A helical minibinder against a PIN domain protein

The starting design was a 92-residue minibinder that lay with its first and third helices against a largely helical surface of its target, a PIN domain-containing protein from the FCB group of bacteria. All structures and binding changes described here were computed, and none was checked by experiment.

Target sequence: MKVLFDTNLWISFMIGKRLASLADVLCRNDVQVYMSELLLDEIQTVIARPKFNVIISQESRQAFVDMVDNVCHWTPITIQAESPIRDIKDLFILSMAESVPVDFIISGDKDLTELESHAGIPILSYSEFLNKLGL

Starting binder sequence: DELKEIRKELGVLQLRFALWRSAFKKSGLKEKTKELNDFKAELDKKMKEAKEKGEKSELEILQEKLKILGSFIAENGPENDKIYEEVEKKSQ

Predicted structure:
């Protein structure tokens, strides 16, 4: 199955939340996680903020980039999503989802989860996604 | 291919390990930090020696690395993840 994690899910992994469960998901052969240059740039911008310097070393940041290069499938953004949501950061997530296309969008963002789906693509919380994997 | 799958697993495990090292060092957990540093030094030494010998393919070298790192994480992961989460809460 093809999945897209939003920015905040990736940040939660980098700050020690859900570390074991997300590591297990990323290692699954039946789960393909998609990344884009825009999403990676946003993640790296967020973790460069001073409050994350306490936990996340430069070694860890390089390990993250290396993990993405080895784990994730890359997509260009070739479709611009149409949605009533107003947040540009959420809109590019929907655009990525259509461009692959992915089977699921994984997010805890209310603006996304309240849509329930986008272009026929279900939007699941992380907990709902783990339940789908039997975790 | 098999090499791609091994690099995938190693990428995840190496990030998880790096995150533990960073957090434990920053939080002053000296015994845990020493344990992780000693393991990393031993693993790095084994990989360097295997590569310098030239008797093993890249696949075989990475398979050995995955076995060693994977075993360490399987044994220590649950405890280290709990400690990492506690350290993260205190830094908030």

Helix 1 supplied most of the interface. Its L15 sat among target F13, M14, A63, F64 and M67, flanked by binder V12 against target A23, L26 and C27, and binder L19 against target M14. Binder K8 and A18 made hydrogen bonds, and binder R21 formed a salt bridge with target E59. From helix 3, Y84 and E88 rested on target I15. Each trial changed the parent sequence, meaning the best design up to that point, and all mutations were in the binder.

Trial 1 combined E9→S, K40→Y and S91→A, and the predicted affinity improved greatly. Position 9 grazed target C27 before and after, while position 40, on helix 2, gave up a faint contact with target E59. On helix 3, A91 brushed target V54 and I55, nonpolar neighbours that may suit a methyl group better than a hydroxyl. Elsewhere, binder S22, A23 and K26 gained hydrogen bonds to target S57, I55 and N53, respectively. No single mutation could be credited, and all three passed into the new parent sequence.

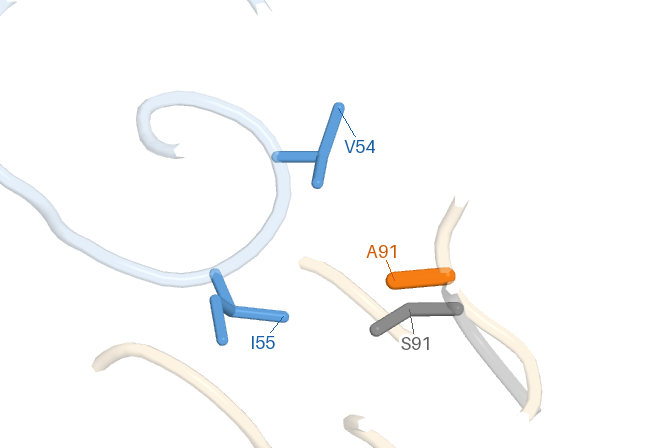
S91→A beside target V54 and I55, with the old side chain gray, the new one orange and target residues blue. These views use one predicted model apiece and draw its polar contacts as dashes; a bond that most other predictions lack is treated as absent in the text.

Trial 2 introduced E5→Y, R21→K and D81→R, and my read of the prediction was a large loss in affinity. In the parent sequence, E5 skimmed target N29, R21 paired with target E59, and D81 lay against target L19. The variant could not be placed reliably on the target, so its contacts and the mutation responsible remained unknown.

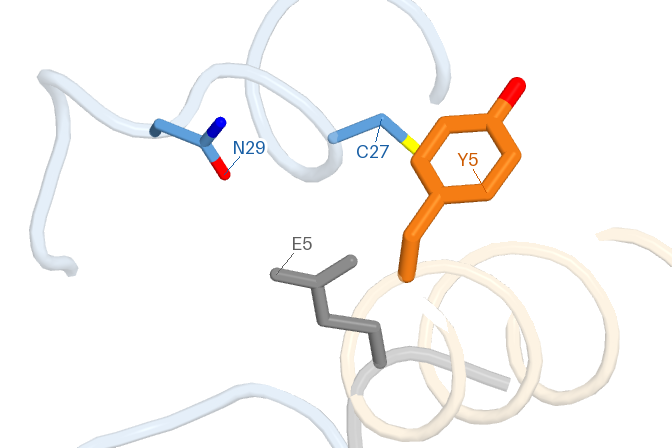
E5→Y with target C27 and N29.

In trial 3, modelled binding after L15→F moved downward relative to the parent sequence. The ring kept leucine's contacts with target M14, A63, F64 and M67 but lost target F13. Both side chains are hydrophobic, which suggested that shape mattered in this pocket too.

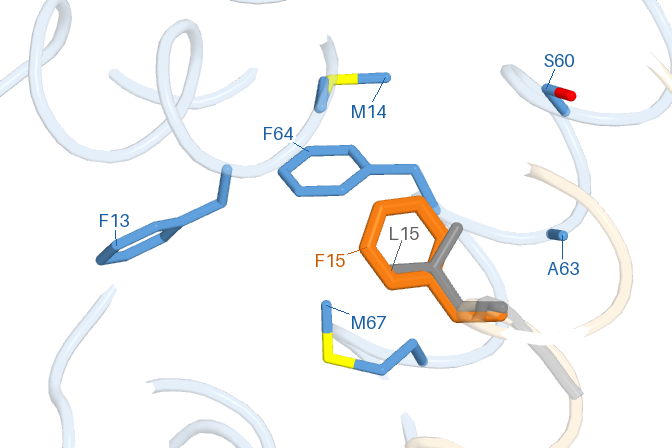
L15→F among target F13, M14, A63, F64 and M67.

As for trial 4, with A18→L, S22→T and E85→S, the binder was predicted to bind far worse. A18 had hydrogen-bonded through its backbone to target S60, whereas L18 leaned on target E59. T22 still bonded to target S57 and added S60, but lacked serine's bonds to the backbone of target I55 and S57. Position 85 stayed at the fringe of target G16. Added bulk may have disturbed the fit along the target's loop, though the mutations were not tested separately.

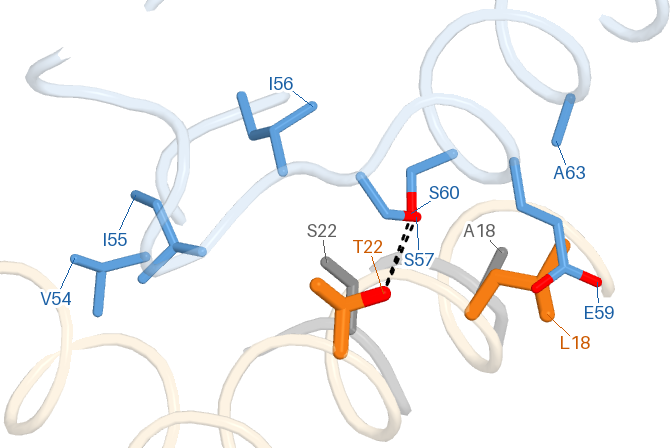
S22→T and A18→L with target I55, I56, S57, E59 and S60.

For the S9→E variant of trial 5, the computed affinity held steady. The restored glutamate lay more fully against target C27 than serine had, to no evident benefit. This implied that the gain in trial 1 owed more to K40→Y, S91→A or both. The parent sequence kept S9.

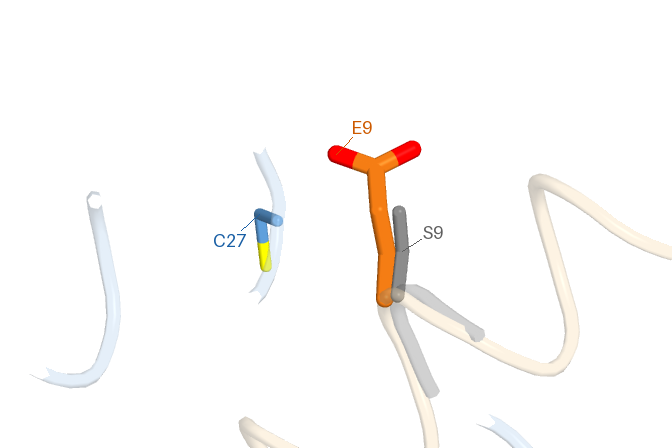
S9→E beside target C27.

Trial 6 brought R7→Q, D81→E and Y84→H, which I read as a large predicted loss. Position 7 remained marginal to target N70, and position 81 shifted from target L19 to A20. Histidine still touched target G16, but lost tyrosine's packing against target I15 and its hydrogen bond to the backbone of target M14. The shorter ring was one plausible contributor.

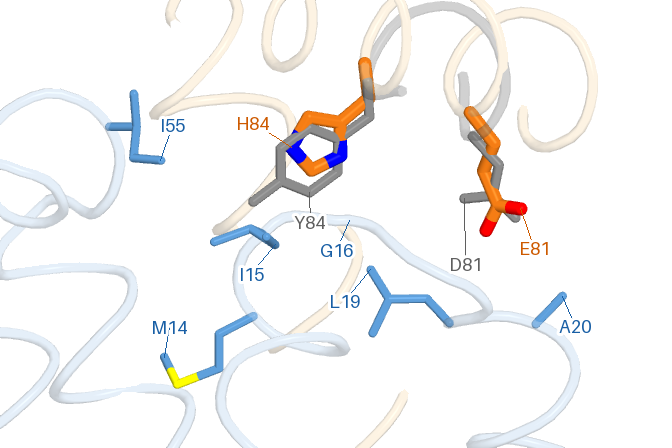
Y84→H and D81→E with target M14, I15, G16, L19 and A20.

Per the model, binding after L15→I in trial 7 moved sharply downward. Leucine had nestled in the pocket between target F13 and M67, but the isomer yielded no dependable bound arrangement. Isoleucine branches closer to the backbone and may have fitted the pocket or the helix less well, although there were no new contacts to check that against.

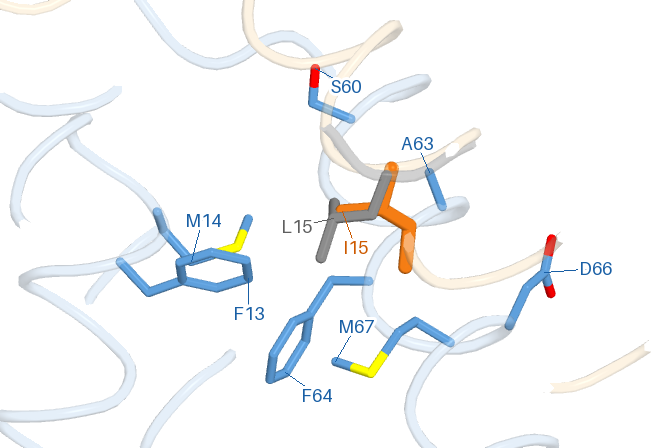
L15→I laid onto the parent sequence's pose, with target F13, M14, A63, F64 and M67.

With K8→V, G11→V and R21→H in trial 8, the binder ended up with far weaker predicted binding. V8 still met target C27 and V71, and added L26, but could not make lysine's hydrogen bond to the backbone of target R28. V11 pressed on target M67, where glycine had left room, and H21 exchanged the salt bridge to target E59 for a hydrogen bond. Binder V12 and L15 also lost some packing. Weaker polar interactions and crowding could both have contributed.

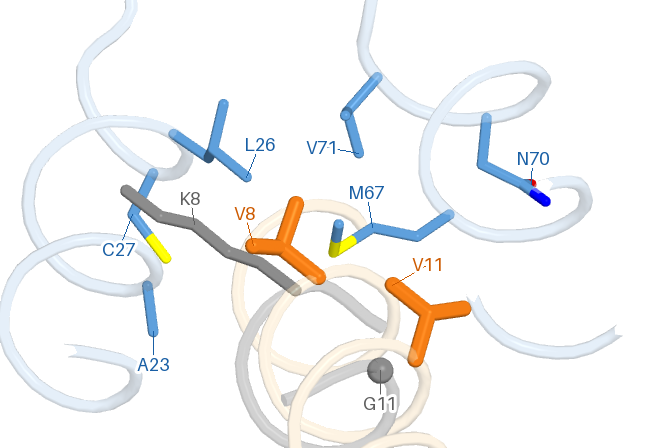
K8→V and G11→V with target L26, C27, M67 and V71, the old binder laid onto the new pose.

For trial 9, carrying L19→M, K26→F and D81→L, the predicted affinity declined steeply. Binder L19 had touched target M14, and binder D81 had touched target L19. K26 had stretched along target N53 to S57, donating a hydrogen bond to the target backbone that a phenyl ring cannot supply. With no trustworthy complex for the variant, the loss could not be apportioned.

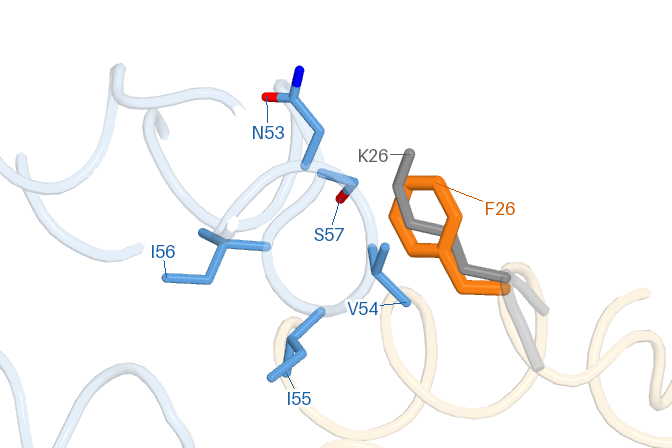
K26→F beside target N53, V54, I55, I56 and S57.

My read on S22→M, trial 10, was a large drop in expected affinity. Serine had hydrogen-bonded to target S57 and to the backbone of target I55 and S57. The variant had no reliable placement, but methionine lacks the hydroxyl and is much longer, so it probably both removed those bonds and crowded the loop.

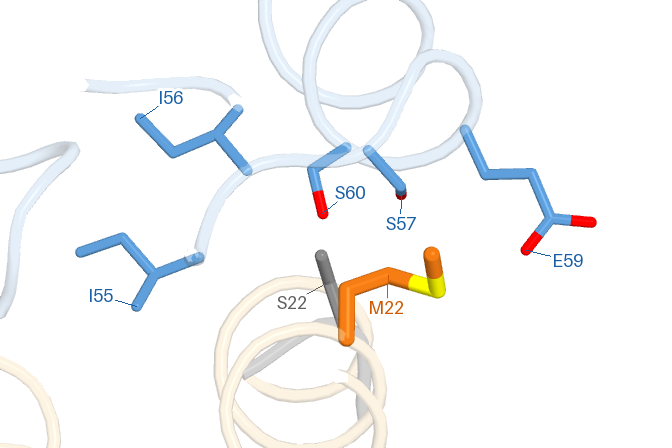
S22→M laid onto the parent sequence's pose, with target I55, I56, S57, E59 and S60.

In trial 11, Y84→S moved modelled binding downward. Tyrosine had covered target I15 and G16 and bonded to the backbone of target M14, while serine only grazed target G16. A hydroxyl was apparently of little use without the ring to carry it across the gap and provide packing.

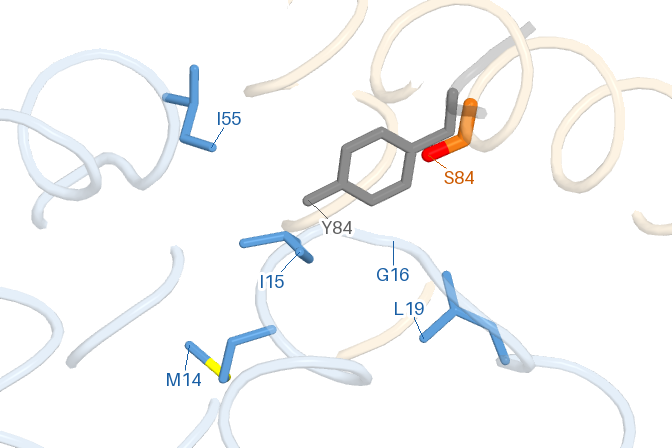
Y84→S with target M14, I15, G16 and L19.

As for G11→M in trial 12, the binder was computed to bind far worse. Glycine had scarcely met target M67 and N70, whereas methionine lay against both and against target D66. The added contacts did not explain the loss. One possibility is that having no side chain here let helix 1 sit close to the target without strain.

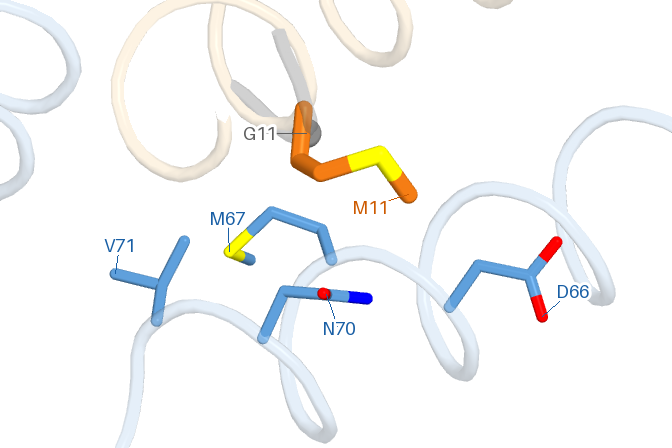
G11→M with target D66, M67, N70 and V71.

For the L15→M variant of trial 13, the predicted affinity declined. Methionine touched the same target residues as leucine, F13, M14, A63, F64 and M67, so the contacts offered no explanation. Its more flexible chain may have cost more to hold still, or filled the pocket less snugly.

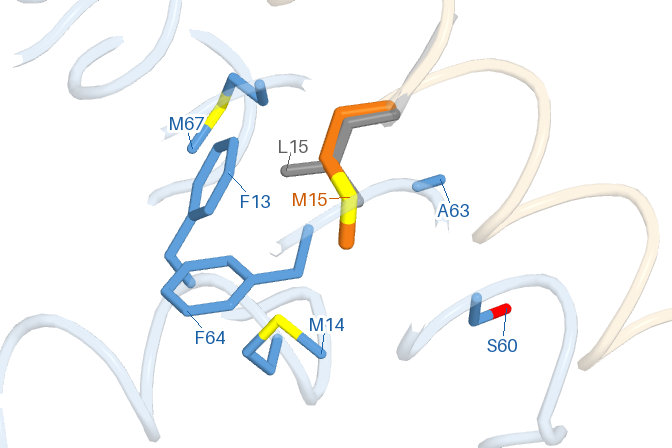
L15→M among target F13, M14, A63, F64 and M67.

Trial 14 tested V12→F, and I read the computed result as a large loss in affinity. Valine had fitted against target A23, L26 and C27, and the variant produced no convincing complex. The likely interpretation was that this patch had room for a compact hydrophobic group but not an aromatic ring.

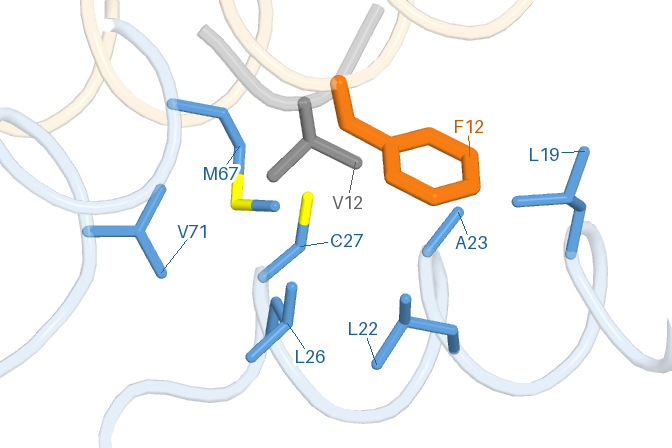
V12→F with target L22, A23, L26, C27 and M67.

Per the model, K8→T, L15→W and K26→N in trial 15 sent binding far downward. T8 lost the hydrogen bond to the backbone of target R28. W15 reached target L19 and L22 but left target A63. N26 bonded to the backbone of target N53 and V54 yet covered less of that stretch than lysine, and binder S22 lost its bonds to the target backbone. The large ring may have displaced helix 1, but its effect could not be separated from the others.

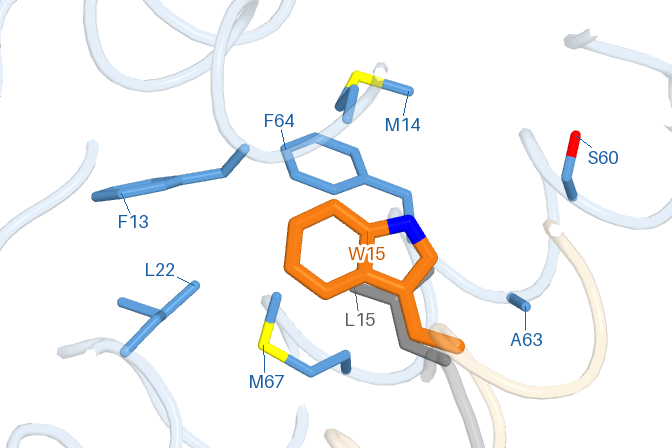
L15→W with target F13, M14, L22, A63, F64 and M67.

With E85→Y in trial 16, the binder ended up binding far worse in the prediction. Glutamate had only brushed target G16, and tyrosine found no lasting partner. Binder S22, A23 and E88 all lost interactions with target I55, but the local contacts did not show why so peripheral a mutation should have that effect.

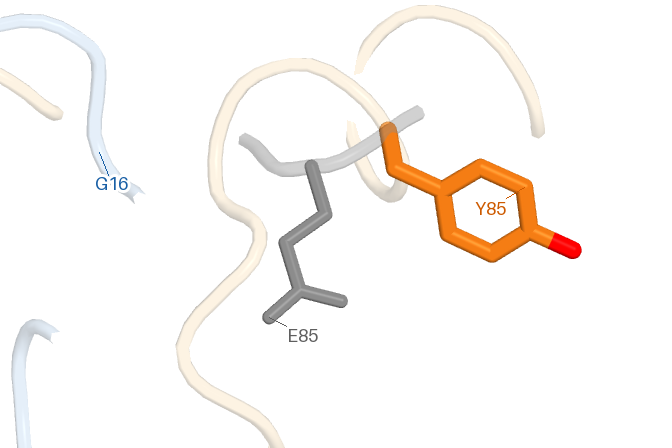
E85→Y near target G16.

For the E88→V variant of trial 17, the predicted affinity improved. Both side chains lay against target I15 and I55, and valine probably suited those isoleucines better because it offered a nonpolar surface without bringing a charge between them. Binder E85 settled against target G16, although binder A23 lost its backbone hydrogen bond with target I55 and binder K26 left target V54. The mutation was carried forward.

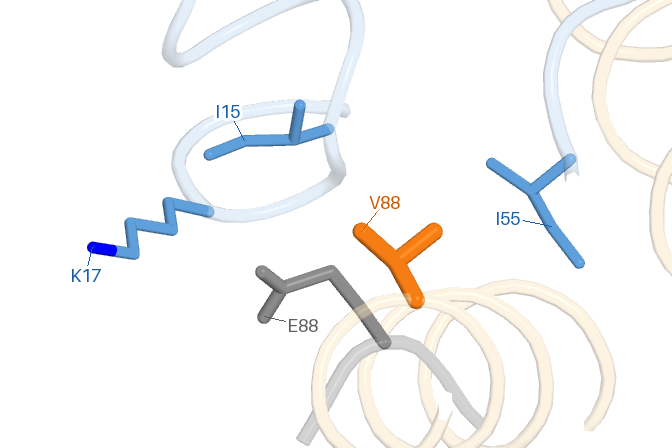
E88→V with target I15, K17 and I55.

The best design overall was the trial 17 variant, which differed from the start by E9→S, K40→Y, E88→V and S91→A. It was predicted to bind far better than the starting design, with a confidently modelled interface.

Final binder sequence: DELKEIRKSLGVLQLRFALWRSAFKKSGLKEKTKELNDFYAELDKKMKEAKEKGEKSELEILQEKLKILGSFIAENGPENDKIYEEVVKKAQ

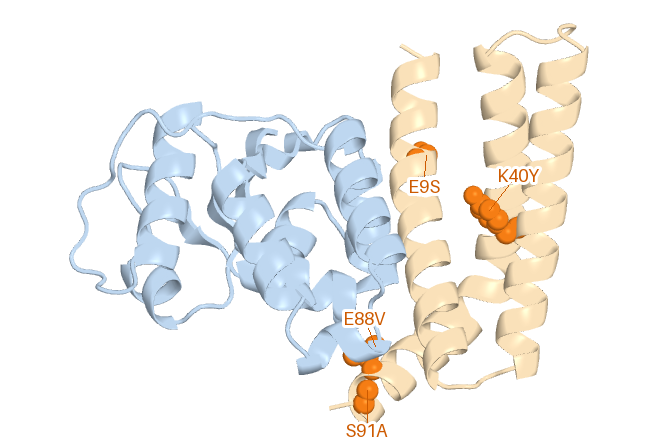
The whole final complex, with the target pale blue, the binder pale orange and the side chains that differ from the start as orange spheres.

Taken together, the predictions favored a closely fitted hydrophobic face on binder helix 1. Leucine at position 15 suited the pocket of target F13, M14, A63, F64 and M67 better than phenylalanine, methionine or isoleucine. Beside it, glycine at 11 and valine at 12 fared much better than the larger residues tried. Around this core, the favored designs hydrogen-bonded to the target backbone through a small serine at 22 and long lysines at 8 and 26, though the lysines were only ever replaced alongside other mutations.

On binder helix 3, the predictions favored tyrosine at 84, long enough to reach the backbone of target M14, and nonpolar valine at 88 against target I15 and I55. Alanine at 91 and, on helix 2, tyrosine at 40 belonged to a favorable combination, with their separate roles unresolved. The changes to avoid, as modelled, were extra bulk at binder positions 11, 12, 22 and 85, a different shape at 15, and a shorter side chain at 84.